A tryptophan on a helix is the most distinctive residue of this site on a DUF5082 domain-containing protein. Around it lie aliphatic side chains, glutamates and a short loop.

Target sequence: MLSKYYPEIMKIQLREFKRLSKAHEKAIERLMKMNEPDNMQSHTTQRYWQTHNKIEQCEKEMRTIIEELNELEKRFHWLDNLHQERFHFLTKDEELFKKITGLMDIYK

Starting antibody Fv: VH: QVQLQQPGAELVKPGASVKLSCKASGYFFTYRSMHWVKQRPGRGLEWIGRIEAEDGDTAYNEKFKSKATLQVDKPSSTAYMQLSSLTSEDSAVYYCARSFQGPGAPIDYWGQGTTLTVSS VL: QAVVTQESALTTSPGETVTLTCRSSTGAITENDPLNWVQEKPDHLFTGLIGGTSYRFPGVPARFSGSLIGDKAALTITGGQTEDEAIYFCALAYNGLAVFGGGTKLTVL

Backbone model:
Amino acid sequence: MLSKYYPEIMKIQLREFKRLSKAHEKAIERLMKMNEPDNMQSHTTQRYWQTHNKIEQCEKEMRTIIEELNELEKRFHWLDNLHQERFHFLTKDEELFKKITGLMDIYK
Amino acid sequence: QVQLQQPGAELVKPGASVKLSCKASGYFFTYRSMHWVKQRPGRGLEWIGRIEAEDGDTAYNEKFKSKATLQVDKPSSTAYMQLSSLTSEDSAVYYCARSFQGPGAPIDYWGQGTTLTVSS
Amino acid sequence: QAVVTQESALTTSPGETVTLTCRSSTGAITENDPLNWVQEKPDHLFTGLIGGTSYRFPGVPARFSGSLIGDKAALTITGGQTEDEAIYFCALAYNGLAVFGGGTKLTVL
């Protein structure tokens, strides 16, 4: 039963991770512009802290997805040379795949 | 849960060097700075410096420029501080502490500190 | 060299309001200054409380508030608790270089 639904579970998680990764990158860019040397007031403004909190929330949600993917890998690891092929195939985005697998290794 | 893990204690001899570690977990290491802080009884807190996890860029308190060297290892999410030419004045508790990347960003999470004892 | 000055010690009682202050030798502390309040509890337990003038970090009890009073930064504990007995540090940054105050020992009797 789990092997039948494994690609769909991964597809949902990968789509959500991609959305979060994009939002995260945008928030990082906004915050870095606020931290430029000519913008000393940025560390104390409401906008700075809203952006900071957005980054933290994105990272929390992305980390939850990574932990869920690691649990799936742990449960099927021993069965599944084919599992890695299916995971790579389903992403079809080499940069995203490298980011996700790198984070999975860090947060194992 | 953001965690900064430091060894509890280090015992070293005068004249030696030591490399203190700070392993970060629970957040994405590369968009943060790691700060190092010295605490001695009756002397308060002294900021040693910070290192940007993304590119290794550093800033130091002038008092510590010849004493401390900061490094990061991105694959292991670990920050390091090397202290050289140790004397008894270097006996203290040393903390790592996190901020968001950039100068002036406030420190939000702290390690539990490493007690360094420099003794013959 | 910039110096950050705090009261060395203050005493309060459970339920009372106490205000700790932080002063910069370089001039008045404004909304634009990089400011940070940190709590130290026994066994070297450091916790960030406030970022900037008044932003309370997640998980910090609502009884802690930050403000500016005249030329100084202030940390106010409204309705203090016995567990608030701790040392409180303020930190400022000058050109991206941080400076800690001497810390205020708060006793709750």

All structures and binding outcomes here come from a model, and none is a measurement. Binder residues are marked HC (heavy chain) or LC (light chain), unmarked residues are the target's, and numbering is sequential along each chain. Each step edits the best design so far, and edits are dropped unless described as kept.

## Step 1: HC 32, LC 55

In silico, HC Arg32→Gly/LC Tyr55→Asn should sharply lower affinity. The arginine forms salt bridges with Glu56 and Glu59, while the tyrosine lies against Trp49 and hydrogen-bonds to Asn53. The variant cannot be placed reliably, perhaps because it loses both a charge and an aromatic surface.

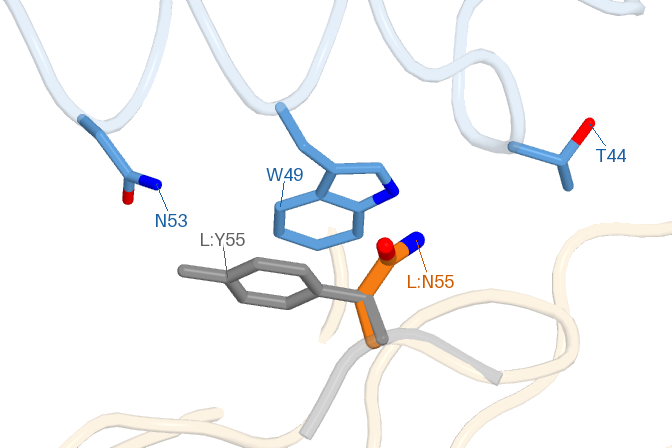
LC Tyr55→Asn near Trp49 and Asn53, with the variant laid onto the earlier pose, the old side chain gray, the new one orange and target residues blue. Dashes in these pictures mark polar contacts in a single prediction; some don't hold up in repeat predictions, and the text doesn't count them.

## Step 2: HC 100 and 108

Carrying HC Phe100→Trp/HC Asp108→Asn, the modelled complex appears less stable. The phenylalanine nestles among Ile28, Leu31, His52 and Ile55. Tryptophan, possibly too bulky there, abandons the aliphatic residues for Trp49 and Glu56. Removing the aspartate's like charge near Glu56 does not compensate.

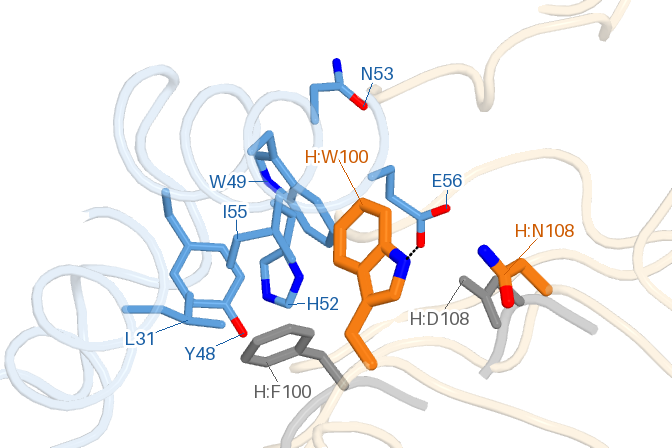
HC Phe100→Trp/HC Asp108→Asn with Leu31, Trp49, His52 and Glu56.

## Step 3: HC 98 and 100

With HC Arg98→His/HC Phe100→Ser in place, predicted binding is far weaker. The model finds no dependable pose. Histidine, shorter and mostly neutral, is unlikely to replace the arginine's salt bridge to Glu56, and serine offers little nonpolar surface.

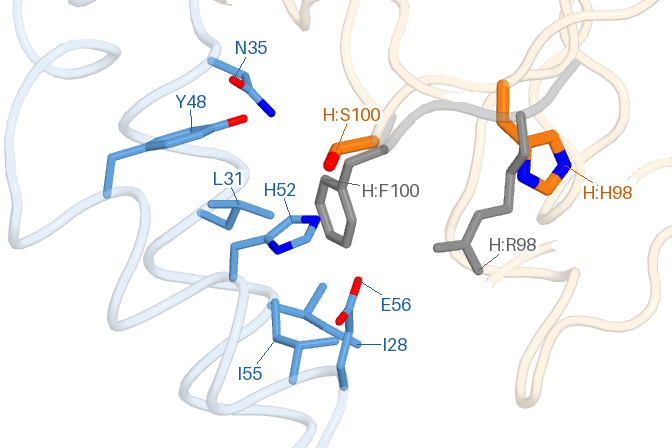
HC Arg98→His/HC Phe100→Ser with Leu31, His52 and Glu56.

## Step 4: HC 26, 98 and 100

HC Gly26→Trp/HC Arg98→Leu/HC Phe100→Ile makes the computed interaction weaker. Tryptophan rests on Arg63 and Tyr107, and isoleucine retains Leu31 and Ile55. Leucine makes no lasting contact, however, and HC Arg32 also releases Glu56. Leaving that acid unpaired may outweigh the added packing.

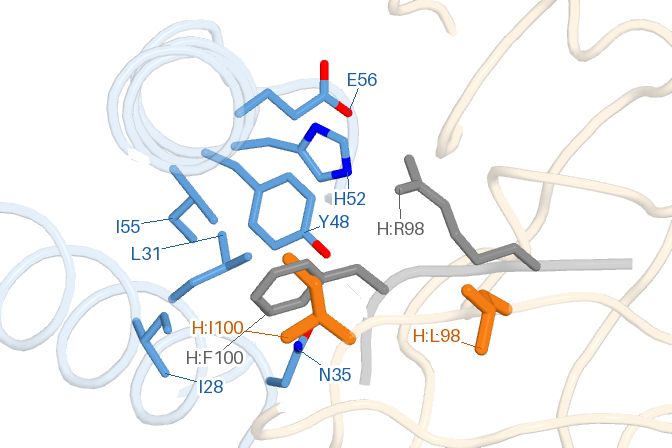
HC Arg98→Leu/HC Phe100→Ile with Leu31, Ile55 and Glu56.

## Step 5: HC 31 and 106, LC 34

The predicted effect of HC Tyr31→Trp/HC Pro106→Met/LC Pro34→Ile is strongly detrimental. Beforehand, the tyrosine meets His24 and Ile28, and HC Pro106 meets Trp49. Afterwards the pose is uncertain. Extra bulk or the loss of loop-stiffening prolines could be responsible.

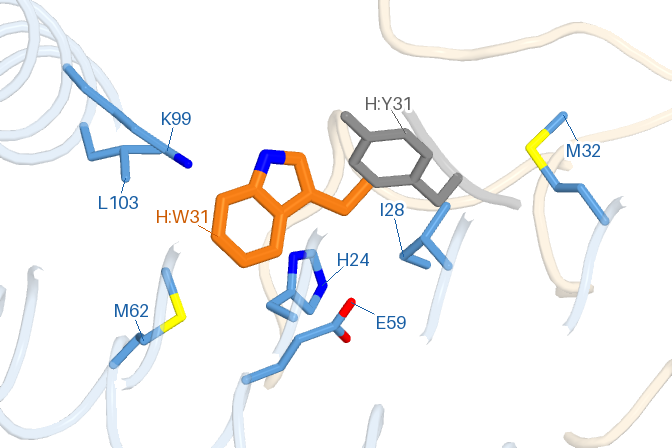
HC Tyr31→Trp with His24 and Ile28.

## Step 6: HC 32, LC 93 and 94

HC Arg32→Tyr/LC Ala93→Val/LC Tyr94→His should lower affinity in silico. The new tyrosine hydrogen-bonds to Glu59 but cannot offer the arginine's charge to either glutamate. Neither LC position holds a steady contact before or after, so the lost salt bridges are the likelier cause.

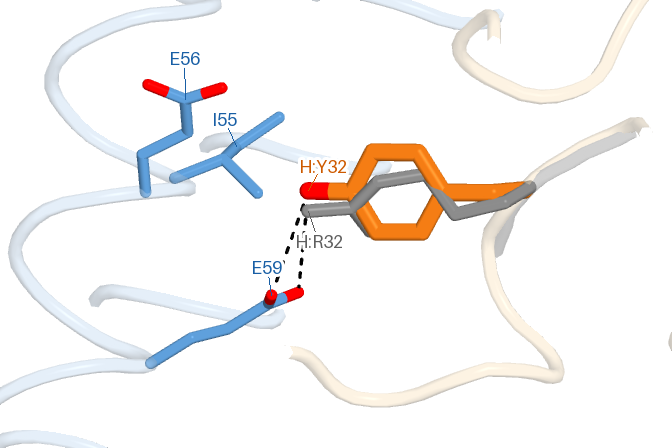
HC Arg32→Tyr with Glu56 and Glu59.

## Step 7: HC 100, LC 33

With HC Phe100→Asn/LC Asp33→Ser, the modelled complex appears more stable, and both edits are kept. Asparagine retains Leu31 and trades the ring's other packing for hydrogen bonds to Tyr48 and His52, suggesting that this pocket welcomes a polar group. HC Gly104 gains a backbone hydrogen bond with Asn35. The serine only grazes His43, though its share of the gain is unknown.

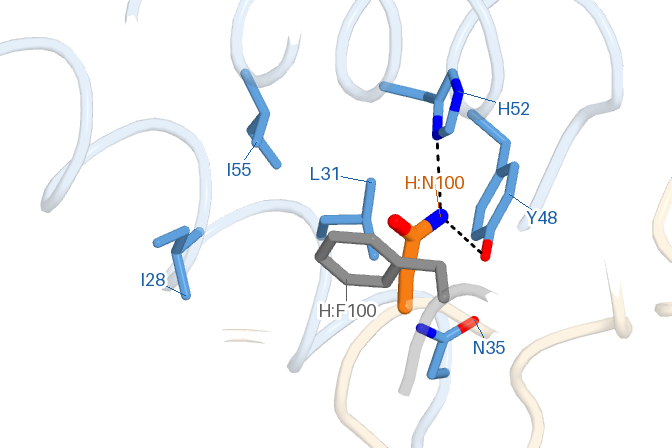
HC Phe100→Asn with Leu31, Tyr48 and His52.

## Step 8: HC 28 and 104

Predicted binding is much weaker with HC Phe28→Tyr/HC Gly104→Asp, and no reliable pose emerges. The phenylalanine sits among Glu59, Met62, Arg63, Leu103 and Tyr107, where a hydroxyl may be hard to bury. The aspartate, replacing the glycine bonded to Asn35, could instead be repelled by Glu36.

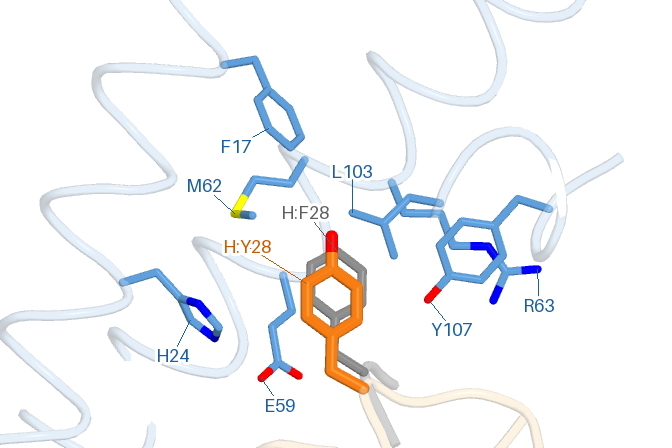
HC Phe28→Tyr with Met62, Leu103 and Tyr107.

## Step 9: HC 32, LC 95

HC Arg32→Pro/LC Asn95→Leu makes the computed interaction far weaker, leaving the pose unresolved. Proline cannot pair with Glu56 or Glu59 and may distort its loop. The asparagine only brushes Pro37, so its loss probably matters less.

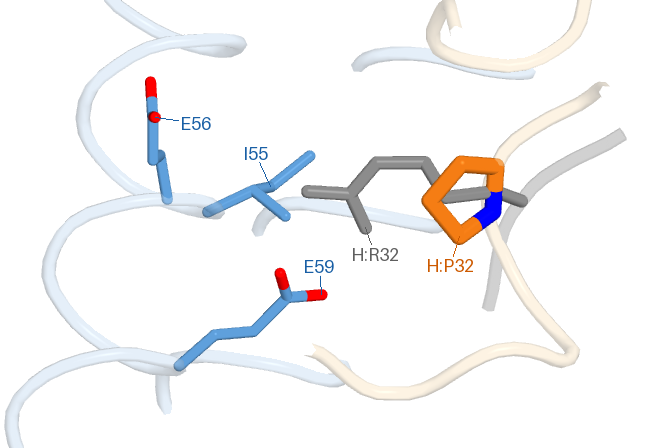
HC Arg32→Pro with Glu56 and Glu59.

## Step 10: HC 104, LC 52

The predicted effect of HC Gly104→Met/LC Gly52→Asn is favorable, and both edits are kept. Methionine preserves the backbone bond with Asn35 and lays its flexible side chain across Asn35, Pro37 and Met40. Asparagine turns glancing contacts with Thr45 and Trp49 into packing and adds a backbone hydrogen bond to Thr45. Together they plausibly fill space the glycines leave empty, although HC Asn100 loses its bond to Tyr48.

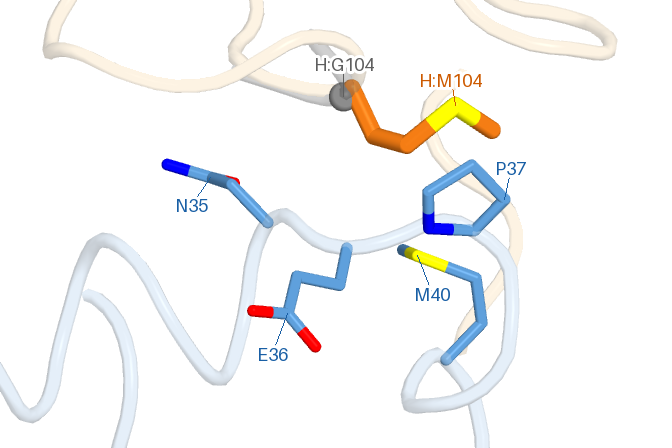
HC Gly104→Met with Asn35, Pro37 and Met40.

## Step 11: HC 106, LC 55

In silico, HC Pro106→Ser/LC Tyr55→Phe should lower affinity greatly. Phenylalanine still covers Trp49, but serine hardly reaches Tyr48, whereas proline rests on both rings. HC Asn100 loses Leu31 and His52, and HC Gln101 loses its bond to Asn35, suggesting that the HC CDR3 loop shifts.

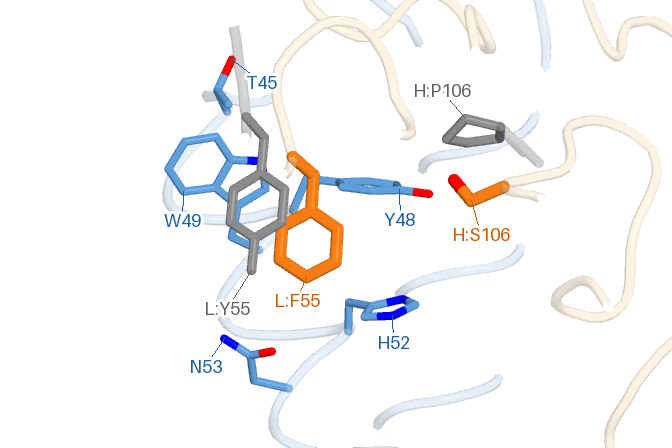
HC Pro106→Ser/LC Tyr55→Phe with Tyr48, Trp49 and His52.

## Step 12: HC 106, LC 52

Carrying HC Pro106→Met/LC Asn52→Lys, the modelled complex appears far less stable and has no trustworthy pose. Both original residues touch Trp49, and the longer replacements may crowd it. Every variant lacking this proline fares very poorly in the model, though always alongside other edits.

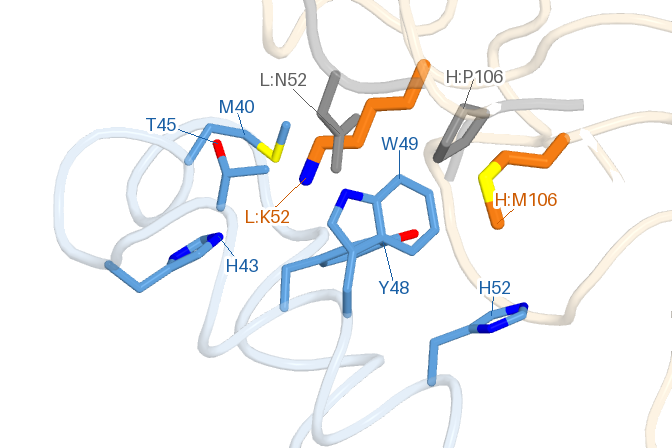
HC Pro106→Met/LC Asn52→Lys with Thr45, Tyr48 and Trp49.

## Step 13: HC 28, 32 and 100

With HC Phe28→Ile/HC Arg32→Tyr/HC Asn100→Ser, binding is predicted to be weaker. Isoleucine misses Met62 and Tyr107, tyrosine again trades the salt bridges for neutral contact with Glu59, and serine swaps Leu31 and His52 for a bond to Asn35. Any of these could contribute.

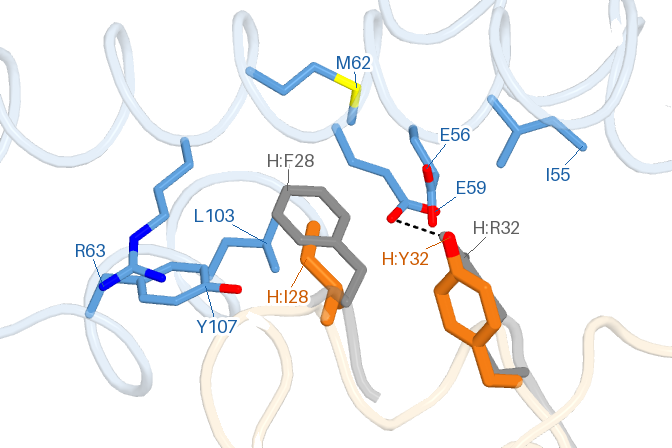
HC Phe28→Ile/HC Arg32→Tyr with Glu56, Glu59, Met62 and Tyr107.

## Step 14: HC 101, LC 34 and 55

HC Gln101→Arg/LC Pro34→Ala/LC Tyr55→Met makes the computed interaction stronger, and all three edits are kept. Methionine extends the tyrosine's Trp49 contact to Thr45 and Tyr48, perhaps because it bends where a ring cannot. Arginine keeps glutamine's contacts with Met32 and Asn35, while alanine withdraws from Met40, which LC Asn52 now meets.

LC Glu31 and LC Arg56 gain backbone hydrogen bonds to Gln41 and Trp49, respectively. HC Arg32 loses Glu56 and HC Pro106 leaves Tyr48 and Trp49, so those contacts appear dispensable here.

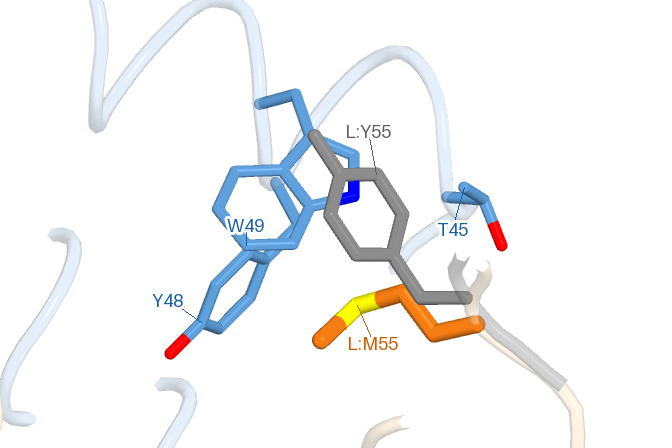
LC Tyr55→Met with Thr45, Tyr48 and Trp49, the old binder laid onto the new pose.

## Step 15: HC 105, LC 93

The effect of HC Ala105→Ser/LC Ala93→Val on predicted binding is roughly neutral. Serine keeps alanine's contact with Asn35 and adds a hydrogen bond, which may merely repay the cost of shedding water. Valine makes no persistent target contact.

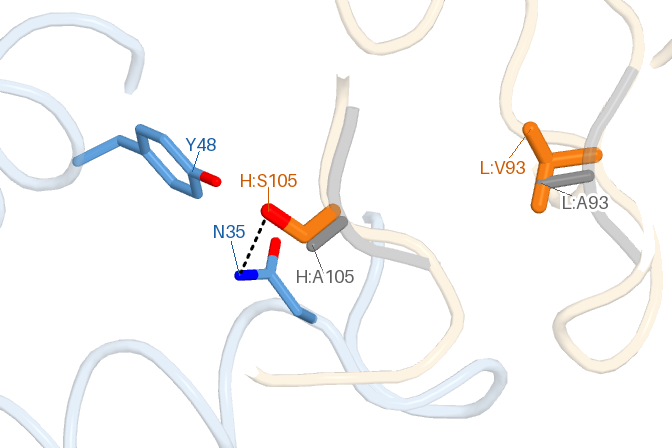
HC Ala105→Ser/LC Ala93→Val, with Asn35 and Tyr48 drawn.

## Step 16: HC 105, LC 94

In silico, HC Ala105→Ser/LC Tyr94→His should reduce affinity. Serine again bonds to Asn35, now without packing against it, and LC Glu31 loses its bond to Gln41. Comparison with step 15 suggests an indirect cost from the histidine, which has no steady contact to explain it.

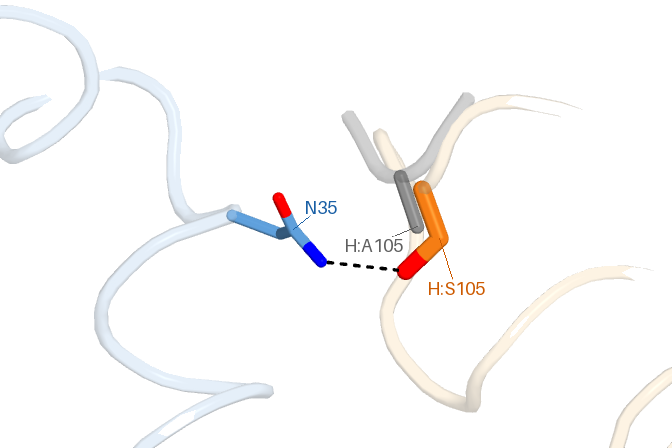
HC Ala105→Ser with Asn35.

## Step 17: HC 101, LC 32 and 57

Carrying HC Arg101→Asn/LC Asn32→Asp/LC Phe57→Met, the modelled complex appears less stable. The new asparagine retains Met32 and Asn35, methionine retains Trp49, aspartate gains a bond to Gln41, and HC Arg32 recovers Glu56. These contacts do not explain the decline.

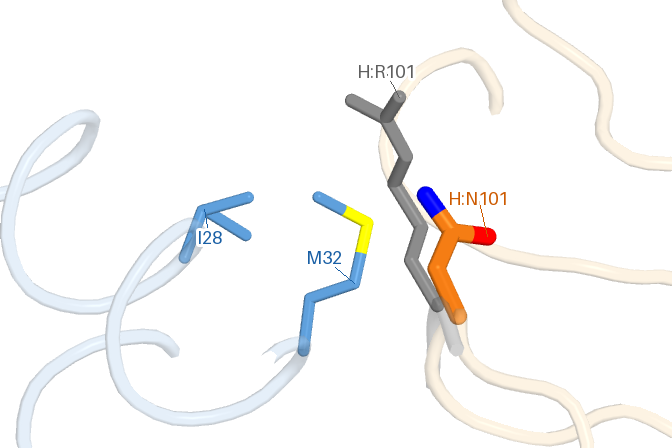
HC Arg101→Asn with Ile28 and Met32.

## Step 18: HC 32 and 104

With HC Arg32→Tyr/HC Met104→Asn in place, expected binding is weaker. Tyrosine replaces the Glu59 salt bridge with neutral contact. Asparagine still touches Asn35 but loses the backbone bond to it, along with Glu36, Pro37 and Met40, probably being too short and polar to span them.

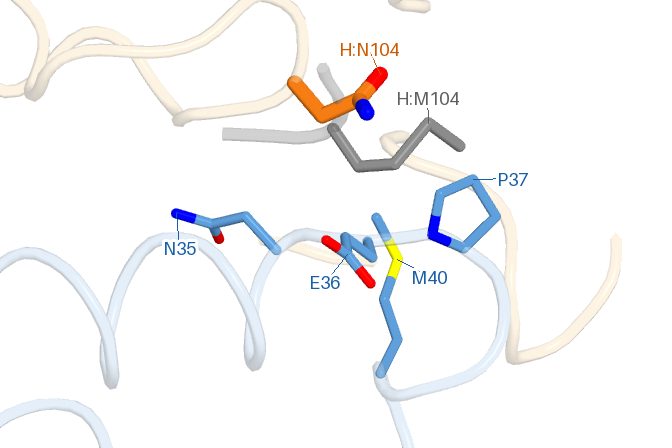
HC Met104→Asn with Asn35, Glu36, Pro37 and Met40.

## What the target wants

The best design overall comes from step 14, with a confidently modelled interface and predicted binding far stronger than at the start. It carries HC Asn100, HC Arg101, HC Met104, LC Ser33, LC Ala34, LC Asn52 and LC Met55.

Final sequence: VH: QVQLQQPGAELVKPGASVKLSCKASGYFFTYRSMHWVKQRPGRGLEWIGRIEAEDGDTAYNEKFKSKATLQVDKPSSTAYMQLSSLTSEDSAVYYCARSNRGPMAPIDYWGQGTTLTVSS VL: QAVVTQESALTTSPGETVTLTCRSSTGAITENSALNWVQEKPDHLFTGLIGNTSMRFPGVPARFSGSLIGDKAALTITGGQTEDEAIYFCALAYNGLAVFGGGTKLTVL

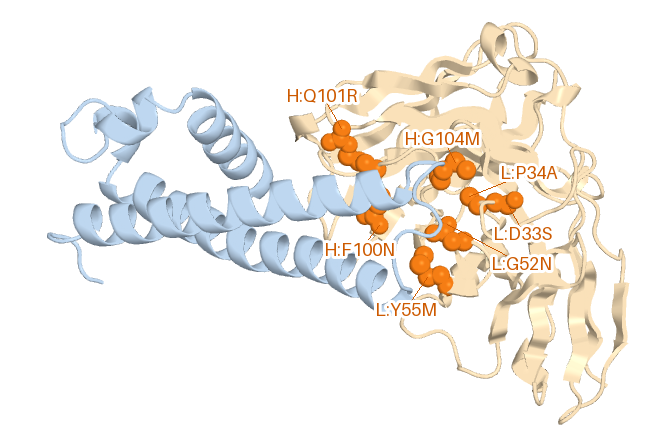
The final complex, with the target pale blue, the binder pale orange and side chains that differ from the start as orange spheres.

No edit is tested alone, so these preferences are inferences. The predictions favor positive charge at HC 32 and HC 98, facing Glu59 and Glu56. They favor phenylalanine at HC 28 against Met62, Leu103 and Tyr107, and tyrosine at HC 31 against His24 and Ile28. HC 100 suits a compact amide that reaches Leu31 and His52, while HC 101 and HC 104 form backbone bonds with Asn35. Flexible nonpolar side chains suit HC 104, across Pro37 and Met40, and LC 55, across Tyr48 and Trp49, with LC Asn52 meeting Met40 and LC Phe57 also covering Trp49.

The predictions disfavor removing the arginine at HC 32 or HC 98, replacing HC Pro106, enlarging the rings at HC 28, 31 or 100, and putting short polar or acidic residues at HC 104. An added hydrogen bond is not enough to expect tighter binding.